Side-chain replacements in a nanobody against a Fusobacterium PfkB family carbohydrate kinase

Target kinase: EGIEVNGIEKDSSYETGRAYIYLKRDGESTISIFPGANNKLSPEDIEKNQNLFKNCSYCLISTEIPEPCIKKVIEIAKINNSKIILKPSSRKEVSNEILKEVEILVLNKTEFKLLSKNKKNIDEGGQYFLKNGVKNIIITSIKDGYTFINEEKIKKFSPINFPSLDITGSSDIFIATLASYLTKNFKLENSIEIAIYAAAFSTLHQGPSNGLMDRTSLEAYIEKVNPDLLKI

Starting nanobody: DVQLQASGGGSVQAGGSLRLSCVASQNISDFESVGWYRQVPGSQRERVALILREFPFYAGSVEGRFTISRDNAKNSIYLQMNNLKPEDSAVYYCRAASDNVYWGQGTQVTVSS

Predicted complex (target, then binder):
């Protein structure tokens, strides 16, 4: 059963067996969380909740859910013109059927290498995903800086120089923040950088929910260090 | 402020070849991405071939038949199209991108059976 919220919602738990399908729409955000073991979630569960997809701009999918469920989410998202943000955590492969539907693919360095069929560098790995239909690729790395790849450019973001206490949940915070700013029509690269700040802040605290900043606090910080990011 | 001038289109019989050219008004080495897209009336523009930094890649329908290249000294982007098929008929647009995206005006390619 999903939980609907308005605005940015971050995972309150990092327990295994939880699945997150984030539904974002212009001016209002809808986030669906399907608690329980990932192998208990079925395509039928997703289908009976399909009304939650209406008027959503973005659908966030963690691949900890079964592949038939991912395919069902994609099917319903296409009907509603929602764009897919996919985080393929813990997977050794993602089918081309899924990749071709992905607007934003978010993965760490290990996943990037593995899921690109062990391509030897960022250029060849990025080319692999772009050729298979992925529109935008984001390689997460708190330590080394995030990398963004699409058909226009490859951009490396400078690492945020915060002492890290706990990185648990930081990539989920990144994705939720990214989707929230995209639904408010911020430019993609600005939304990525804002989300990098949010993820970096989450590493300053123990536990996934204690590192949360509300939007006002995050934007106040960004106004001090790089106000141009907050321009639409 | 950046202008791209596409040329080289025309009519050709199936199995023939054409070479498209696109000349930029400024140094194309400034662009990380250069490419060719095509559009049939009533359809969205589709990517045909792209060079991102140094790496070219192609749509599956043209792989092995088309070759994209760039010549920084001539500020030019090329598409060599071999073994043309009627389904390759379209308006072809060159594209150059970095922080901004620029399009050429298009050149018509018509392949008769």
């Amino acid at each position: 059963e999903g939980i609907e919220v308005n605005g940015i919602e971050k995972d309150s738990s990092y327990e295994t067996g939880r699945a997150y399908i984030y539904l974002k729409r212009d001016g209002e955000s809808t986030i669906s969380i399907f608690p329980g073991a990932n192998n208990k979630l079925s395509p039928e569960d997703i289908e009976k909740n399909q009304n939650l997809f209406k008027n959503c701009s973005y659908c966030l999918i963690s691949t900890e859910i079964p592949e038939p469920c991912i395919k069902k989410v994609i099917e319903i998202a296409k009907i509603n013109n929602s764009k897919i943000i996919l985080k393929p955590s813990s997977r050794k492969e993602v089918s081309n059927e899924i990749l071709k539907e992905v607007e934003i693919l978010v993965l760490n360095k290990t996943e990037f290498k593995l899921l690109s069929k062990n391509k030897k560098n960022i250029d060849e790995g990025g080319q692999y995903f772009l050729k298979n239909g992925v529109k935008n690729i984001i390689i997460t790395s708190i330590k080394d800086g995030y990398t963004f790849i699409n058909e226009e450019k490859i951009k490396k973001f400078s690492p945020i120089n915060f002492p890290s206490l706990d990185i648990t949940g930081s990539s989920d915070i990144f994705i939720a923040t990214l989707a929230s700013y995209l639904t408010k029509n911020f430019k993609l690269e600005n939304s990525i950088e804002i989300a990098i700040y949010a993820a970096a802040f989450s590493t300053l605290h123990q536990g996934p929910s204690n590192g949360l900043m509300d939007r006002t606090s995050l934007e106040a910080y960004i106004e001090k260090v790089n106000p141009d990011l907050l321009k639409i | 402020d950046v202008q791209l001038q596409a040329s080289g289109g025309g009519s050709v019989q199936a199995g023939g070849s054409l070479r498209l050219s696109c000349v930029a008004s400024q140094n194309i080495s400034d662009f990380e991405s250069v490419g060719w897209y095509r559009q049939v009336p009533g359809s969205q523009r589709e990517r045909v071939a792209l060079i991102l930094r140094e790496f070219p890649f192609y749509a599956g329908s043209v792989e092995g038949r088309f070759t994209i290249s760039r010549d920084n000294a001539k500020n030019s982007i090329y598409l060599q199209m071999n073994n043309l098929k009627p389904e390759d008929s379209a308006v072809y647009y060159c594209r150059a991108a970095s922080d901004n995206v620029y399009w050429g005006q298009g050149t018509q390619v018509t392949v008769s059976s």

The site on the kinase includes helical residues Asp123, Glu124, Gln127, Leu130, Lys131 and Glu189, and a strand-and-loop stretch from Ile149 to Ile154 whose loop holds Glu151 and Glu152. Numbering is sequential along each chain, not by an antibody scheme, so residues up to 113 here are the binder's and higher ones the target's. All structures and binding changes are computed, not measured. Each variant is built on and compared with the reference, the best design so far.

1. Binder Ser33 in CDR1 hydrogen-bonds to the target's Glu151 backbone and touches Glu152, while Arg53 in CDR2 salt-bridges to Asp123 and both packs against and hydrogen-bonds to Ile154. Are Ser33 to Phe and Arg53 to Gly likely to make the binder stickier? No, likely far less sticky. No reliable pose emerges. Both replacements remove polar groups that grip the target, and either could be responsible.

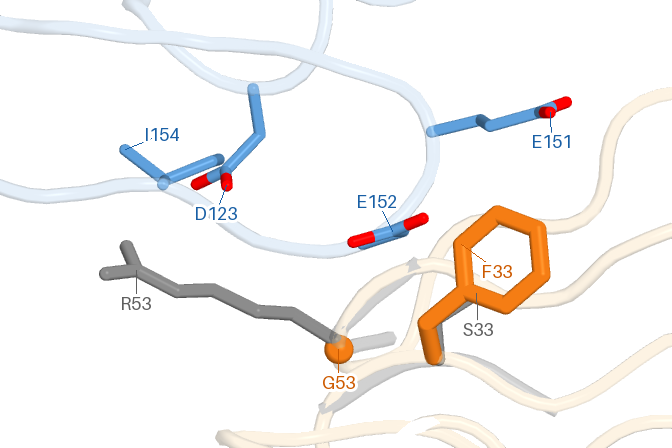
Ser33 to Phe and Arg53 to Gly laid onto the reference pose, with old side chains gray, new ones orange, and target Asp123, Glu151, Glu152 and Ile154 blue. Here and below, any dashes link polar atoms that lie close in one sampled model; only those that persist from model to model count as bonds in the text.

2. Phe57 in CDR2 rests on the target's helix at Gln127 and Leu130. Is the Phe57 to Ile variant worth pursuing? Yes, it is predicted to bind better and becomes the reference. Ile57 keeps both contacts and adds Lys131, suggesting that a compact, branched hydrophobe fits this surface better than a flat ring.

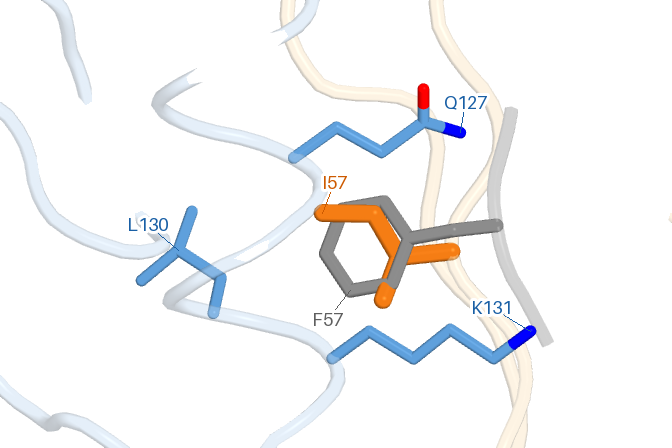
Phe57 to Ile beside target Gln127, Leu130 and Lys131.

3. In CDR2, Leu52 packs against target Lys153 and Ile154, and Tyr58 grazes Lys131. Should Leu52 to Arg with Tyr58 to Asp bind worse than the reference? Yes, far worse by prediction. The model cannot place this variant with confidence. A long, positive side chain may sit poorly beside Lys153 and Ile154, though Asp58 could also contribute.

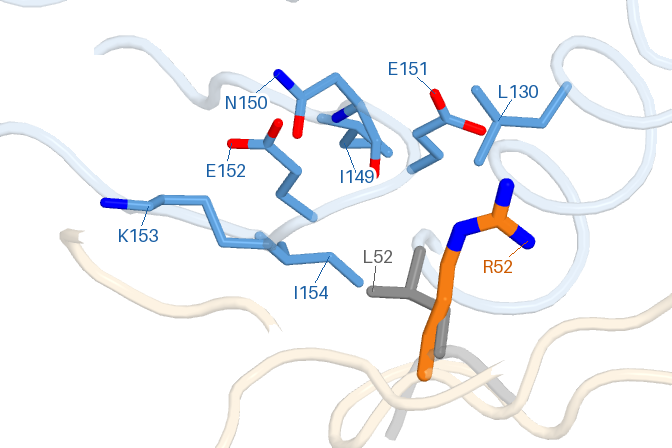
Leu52 to Arg laid onto the reference pose, with target Leu130 and Ile149 through Ile154.

4. Ser33 bonds to the target's Glu151 backbone, while Pro56 in CDR2 has no consistent contact. Are Ser33 to Asn and Pro56 to Arg likely to add stickiness? No, predicted binding falls sharply, and the pose becomes uncertain. Asparagine may be too large for serine's place against the loop, but losing proline could also reshape CDR2.

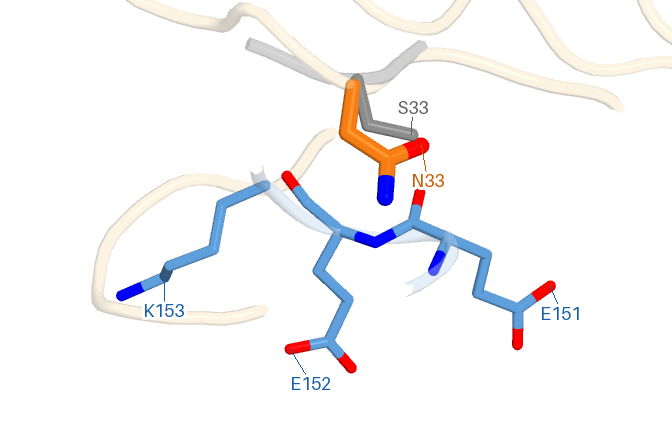
Ser33 to Asn laid onto the reference pose near target Glu151, Glu152 and Lys153.

5. Ser33 lies against the target's acidic loop, and Asp99 in CDR3 salt-bridges to Lys153. Is Ser33 to Asn with Asp99 to Ala worth pursuing? No, it is expected to bind far worse, with no dependable pose. Every variant replacing Ser33 fares badly, hinting that a small hydroxyl suits this spot. None isolates it, however, and alanine here also removes a charge pairing.

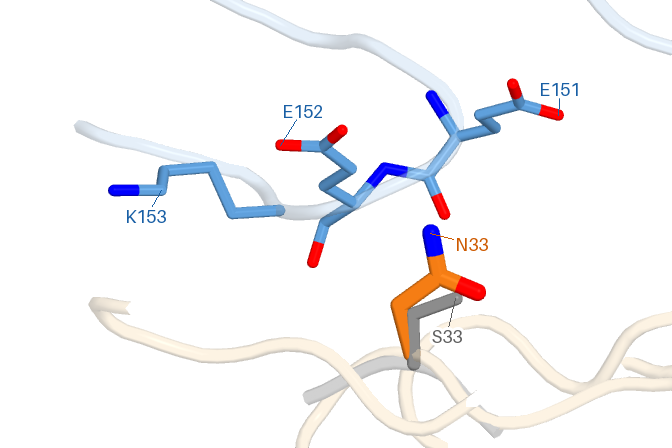
Ser33 to Asn overlaid on the reference pose beside target Glu151, Glu152 and Lys153.

6. Glu32 in CDR1 packs on target Lys153 and hydrogen-bonds to the Ile154 backbone. Should Glu32 to Trp bind worse than the reference? Yes, the prediction is far worse, and the binder finds no convincing placement. The bulky ring probably cannot reproduce glutamate's polar contact with the strand.

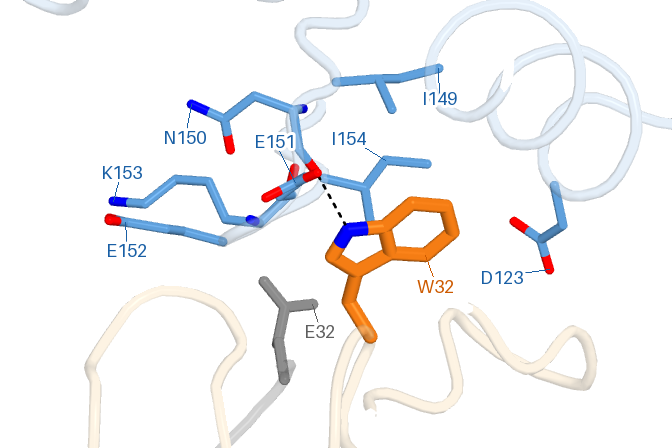
Glu32 to Trp with target Asp123 and Ile149 through Ile154.

7. Leu52 sits against target Lys153 and Ile154. Is Leu52 to Phe likely to make the binder stickier? No, likely much less sticky. Phe52 keeps Ile154 but trades Lys153 for Leu130 and Ile149. Arg53 gains packing on Asp123 but loses its hydrogen bond to Ile154, and Arg95 stops packing on Glu151. The larger ring seems to disturb the surrounding fit.

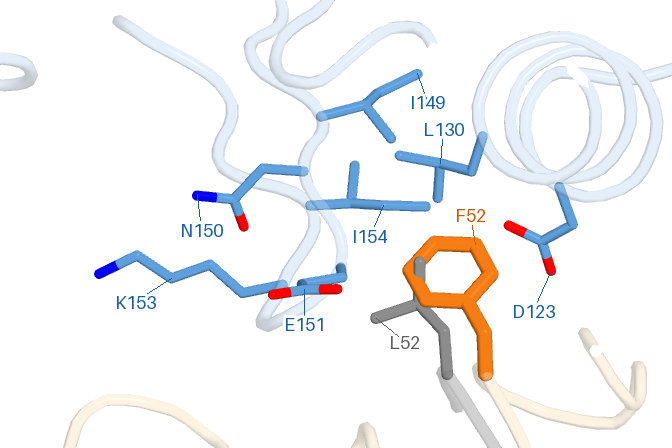
Leu52 to Phe among target residues including Leu130, Ile149, Lys153 and Ile154.

8. Pro56 has no lasting contact with the target. Is Pro56 to Ala worth pursuing? Not for binding, which is predicted to stay about the same, so proline remains. Ala56 makes a backbone hydrogen bond to Gln127, but this apparently adds little.

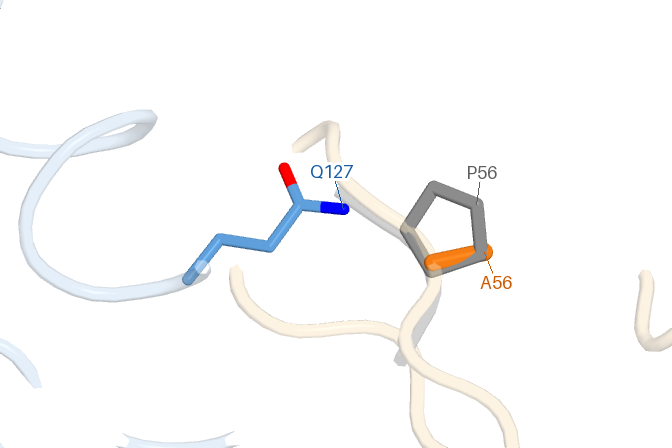
Pro56 to Ala near target Gln127.

9. In CDR2, Leu50 brushes target Glu151, and Leu52 packs on Lys153 and Ile154. Should Leu50 to Gly with Leu52 to His bind worse than the reference? Yes, it should bind far worse, and no trustworthy pose results. Glycine may leave a gap and histidine may fit poorly where leucine sat, but their effects cannot be separated.

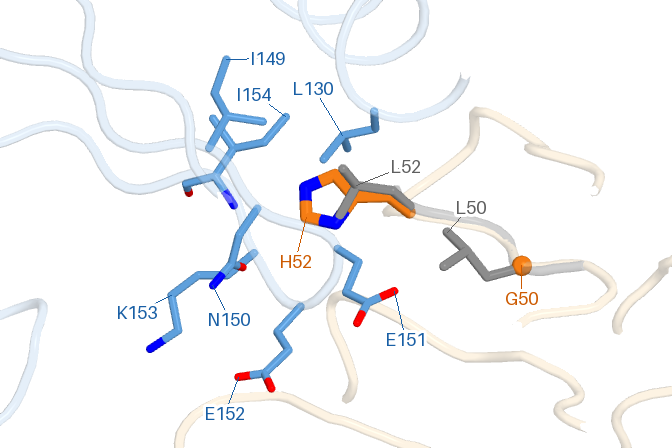
Leu50 to Gly and Leu52 to His laid onto the reference pose, with target Leu130 and Ile149 through Ile154.

10. Ser98 in CDR3 makes a backbone hydrogen bond with target Lys153. Is Ser98 to Asn likely to make the binder stickier? No, likely about unchanged, and serine stays. Asn98 only skims Lys153, suggesting that the original bond contributes little.

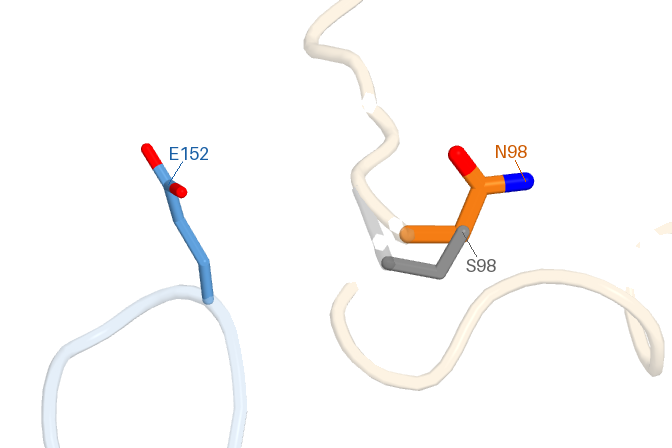
Ser98 to Asn near target Glu152.

11. Glu32 lies along target Lys153 and bonds to the Ile154 backbone. Is Glu32 to Gln worth pursuing? Yes, its predicted binding is better, and it becomes the reference. Gln32 keeps both contacts, although Arg53 loses its own hydrogen bond to Ile154. The contacts alone do not explain the gain. Perhaps a neutral amide, which can both donate and accept hydrogen bonds, suits the strand better.

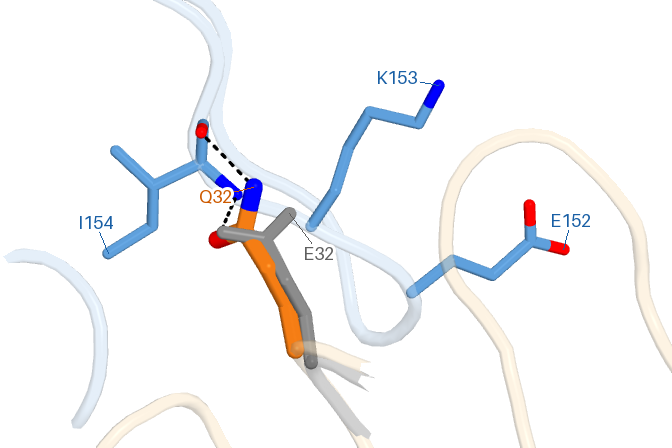
Glu32 to Gln beside target Glu152, Lys153 and Ile154.

12. Gln32 holds the target's strand at Lys153 and Ile154, and Ile57 covers Gln127, Leu130 and Lys131. Should Gln32 to Ile with Ile57 to Tyr bind worse than the reference? Yes, far worse in the model, which settles on no firm pose. Either could be at fault, since one removes a hydrogen-bonding side chain and the other returns a ring to the helix.

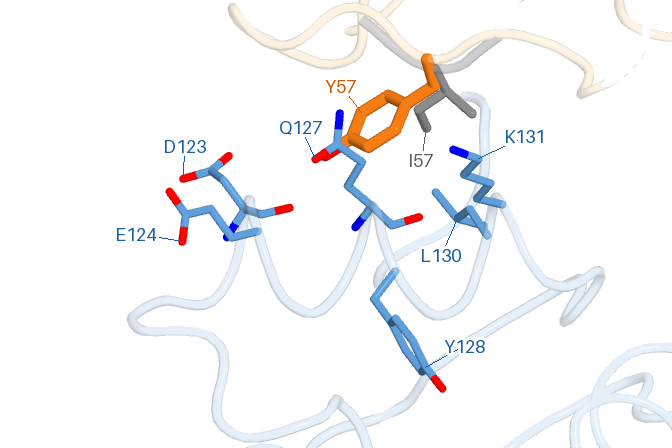
Ile57 to Tyr laid onto the reference pose, with target helix residues including Gln127, Leu130 and Lys131.

13. Phe55 in CDR2 now packs on target Asp123 and Glu124, while Arg95 in CDR3 packs on and salt-bridges to Glu151 and Glu152. Are Phe55 to Gln and Arg95 to Lys likely to make the binder stickier? Yes, likely stickier, and both enter the reference. Gln55 touches Asp123 and Gln127. Lys95 keeps both salt bridges but packs only on Glu152. An amide may suit this polar patch better than a ring, though neither replacement can be credited alone.

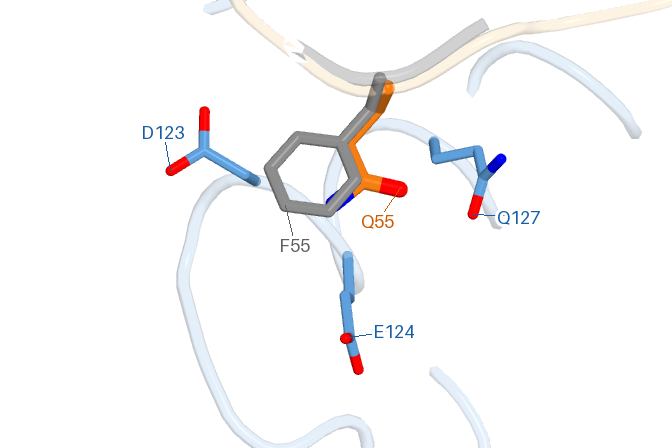
Phe55 to Gln beside target Asp123, Glu124 and Gln127.

14. Leu50 packs against target Glu151. Is Leu50 to Ile worth pursuing? Not for binding, where the prediction is much the same, so leucine is kept. Ile50 makes the same contact, and either branching pattern appears to fit.

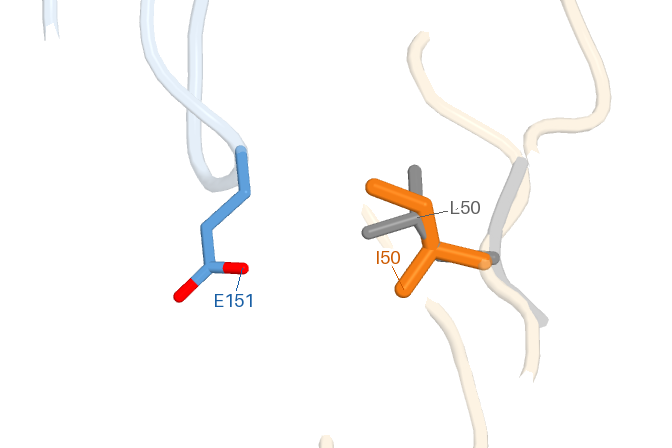
Leu50 to Ile next to target Glu151.

15. Leu52 still rests on target Lys153 and Ile154. Should Leu52 to Tyr bind worse than the reference? Yes, it is computed to be far worse. Tyr52 touches Gln127, Leu130, Asn150 and Glu151 and hydrogen-bonds to the Asn150 and Lys153 backbones, while Arg53 gains packing on Asp123. However, Gln55 loses Asp123, Ile57 loses Leu130, and Pro56 loses a backbone bond it makes to Gln127 in this reference. The ring probably makes its contacts at the cost of shifting CDR2 on the helix.

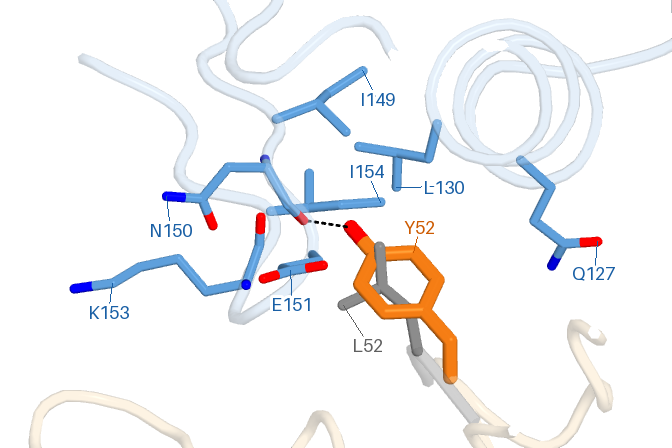
Leu52 to Tyr among target residues including Gln127, Leu130, Asn150, Glu151 and Lys153.

16. Arg53 salt-bridges to target Asp123 and packs on Ile154. Is Arg53 to Tyr likely to make the binder stickier? No, likely far less sticky. Tyr53 retains Ile154 but cannot form the salt bridge. Gln55 also loses Asp123, and a backbone bond to Gln127 passes from Pro56 to Gln55. The charge pair probably anchors this end of CDR2.

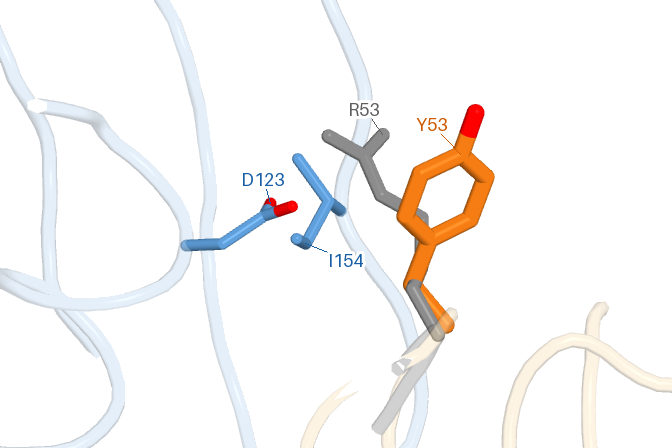
Arg53 to Tyr with target Asp123 and Ile154.

17. Gln32 packs on target Lys153 and bonds to the Ile154 backbone. Is Gln32 to Leu worth pursuing? No, it is predicted to bind far worse, without a credible pose. Leucine is similar in size but nonpolar, which points to hydrogen bonding, more than size alone, as the need here.

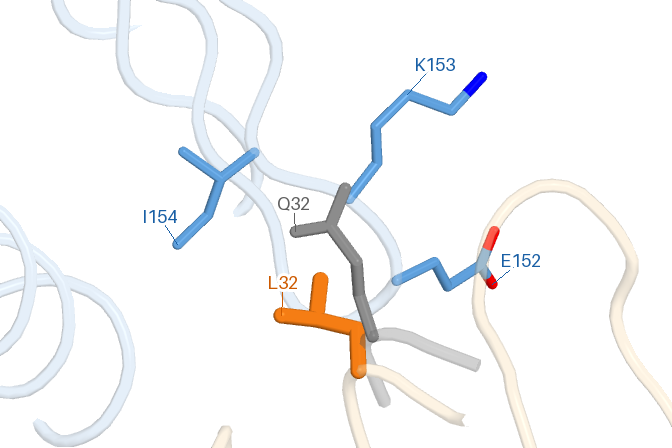
Gln32 to Leu beside target Glu152, Lys153 and Ile154.

The best design combines Glu32 to Gln, Phe55 to Gln, Phe57 to Ile and Arg95 to Lys. It is predicted to bind far better than the starting nanobody, with a confidently modelled interface.

Final nanobody: DVQLQASGGGSVQAGGSLRLSCVASQNISDFQSVGWYRQVPGSQRERVALILREQPIYAGSVEGRFTISRDNAKNSIYLQMNNLKPEDSAVYYCKAASDNVYWGQGTQVTVSS

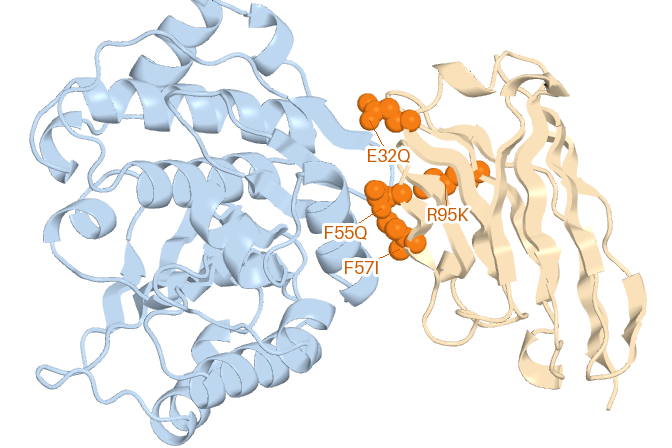
The whole final complex, with the target pale blue, the binder pale orange and side chains that differ from the start as orange spheres.

Along the target's Lys153 and Ile154, the predictions favor a polar side chain at binder position 32, preferably glutamine, and leucine at 52, with Asp99 pairing with Lys153. On the helix they favor Arg53 opposite Asp123 and a compact hydrophobe at 57 over Leu130. Gln55 is favored in combination with Lys95, whose positive charge meets Glu151 and Glu152. That acidic loop also contacts Ser33 and framework Tyr37 and Arg47, while framework Glu63 pairs with Lys131, though none of these four is tested alone. Positions 50, 56 and 98 tolerate the modest replacements tried. The predictions argue against hydrophobes at 32, aromatic rings at 52, loss of the charge at 53 and, less certainly, anything larger than serine at 33.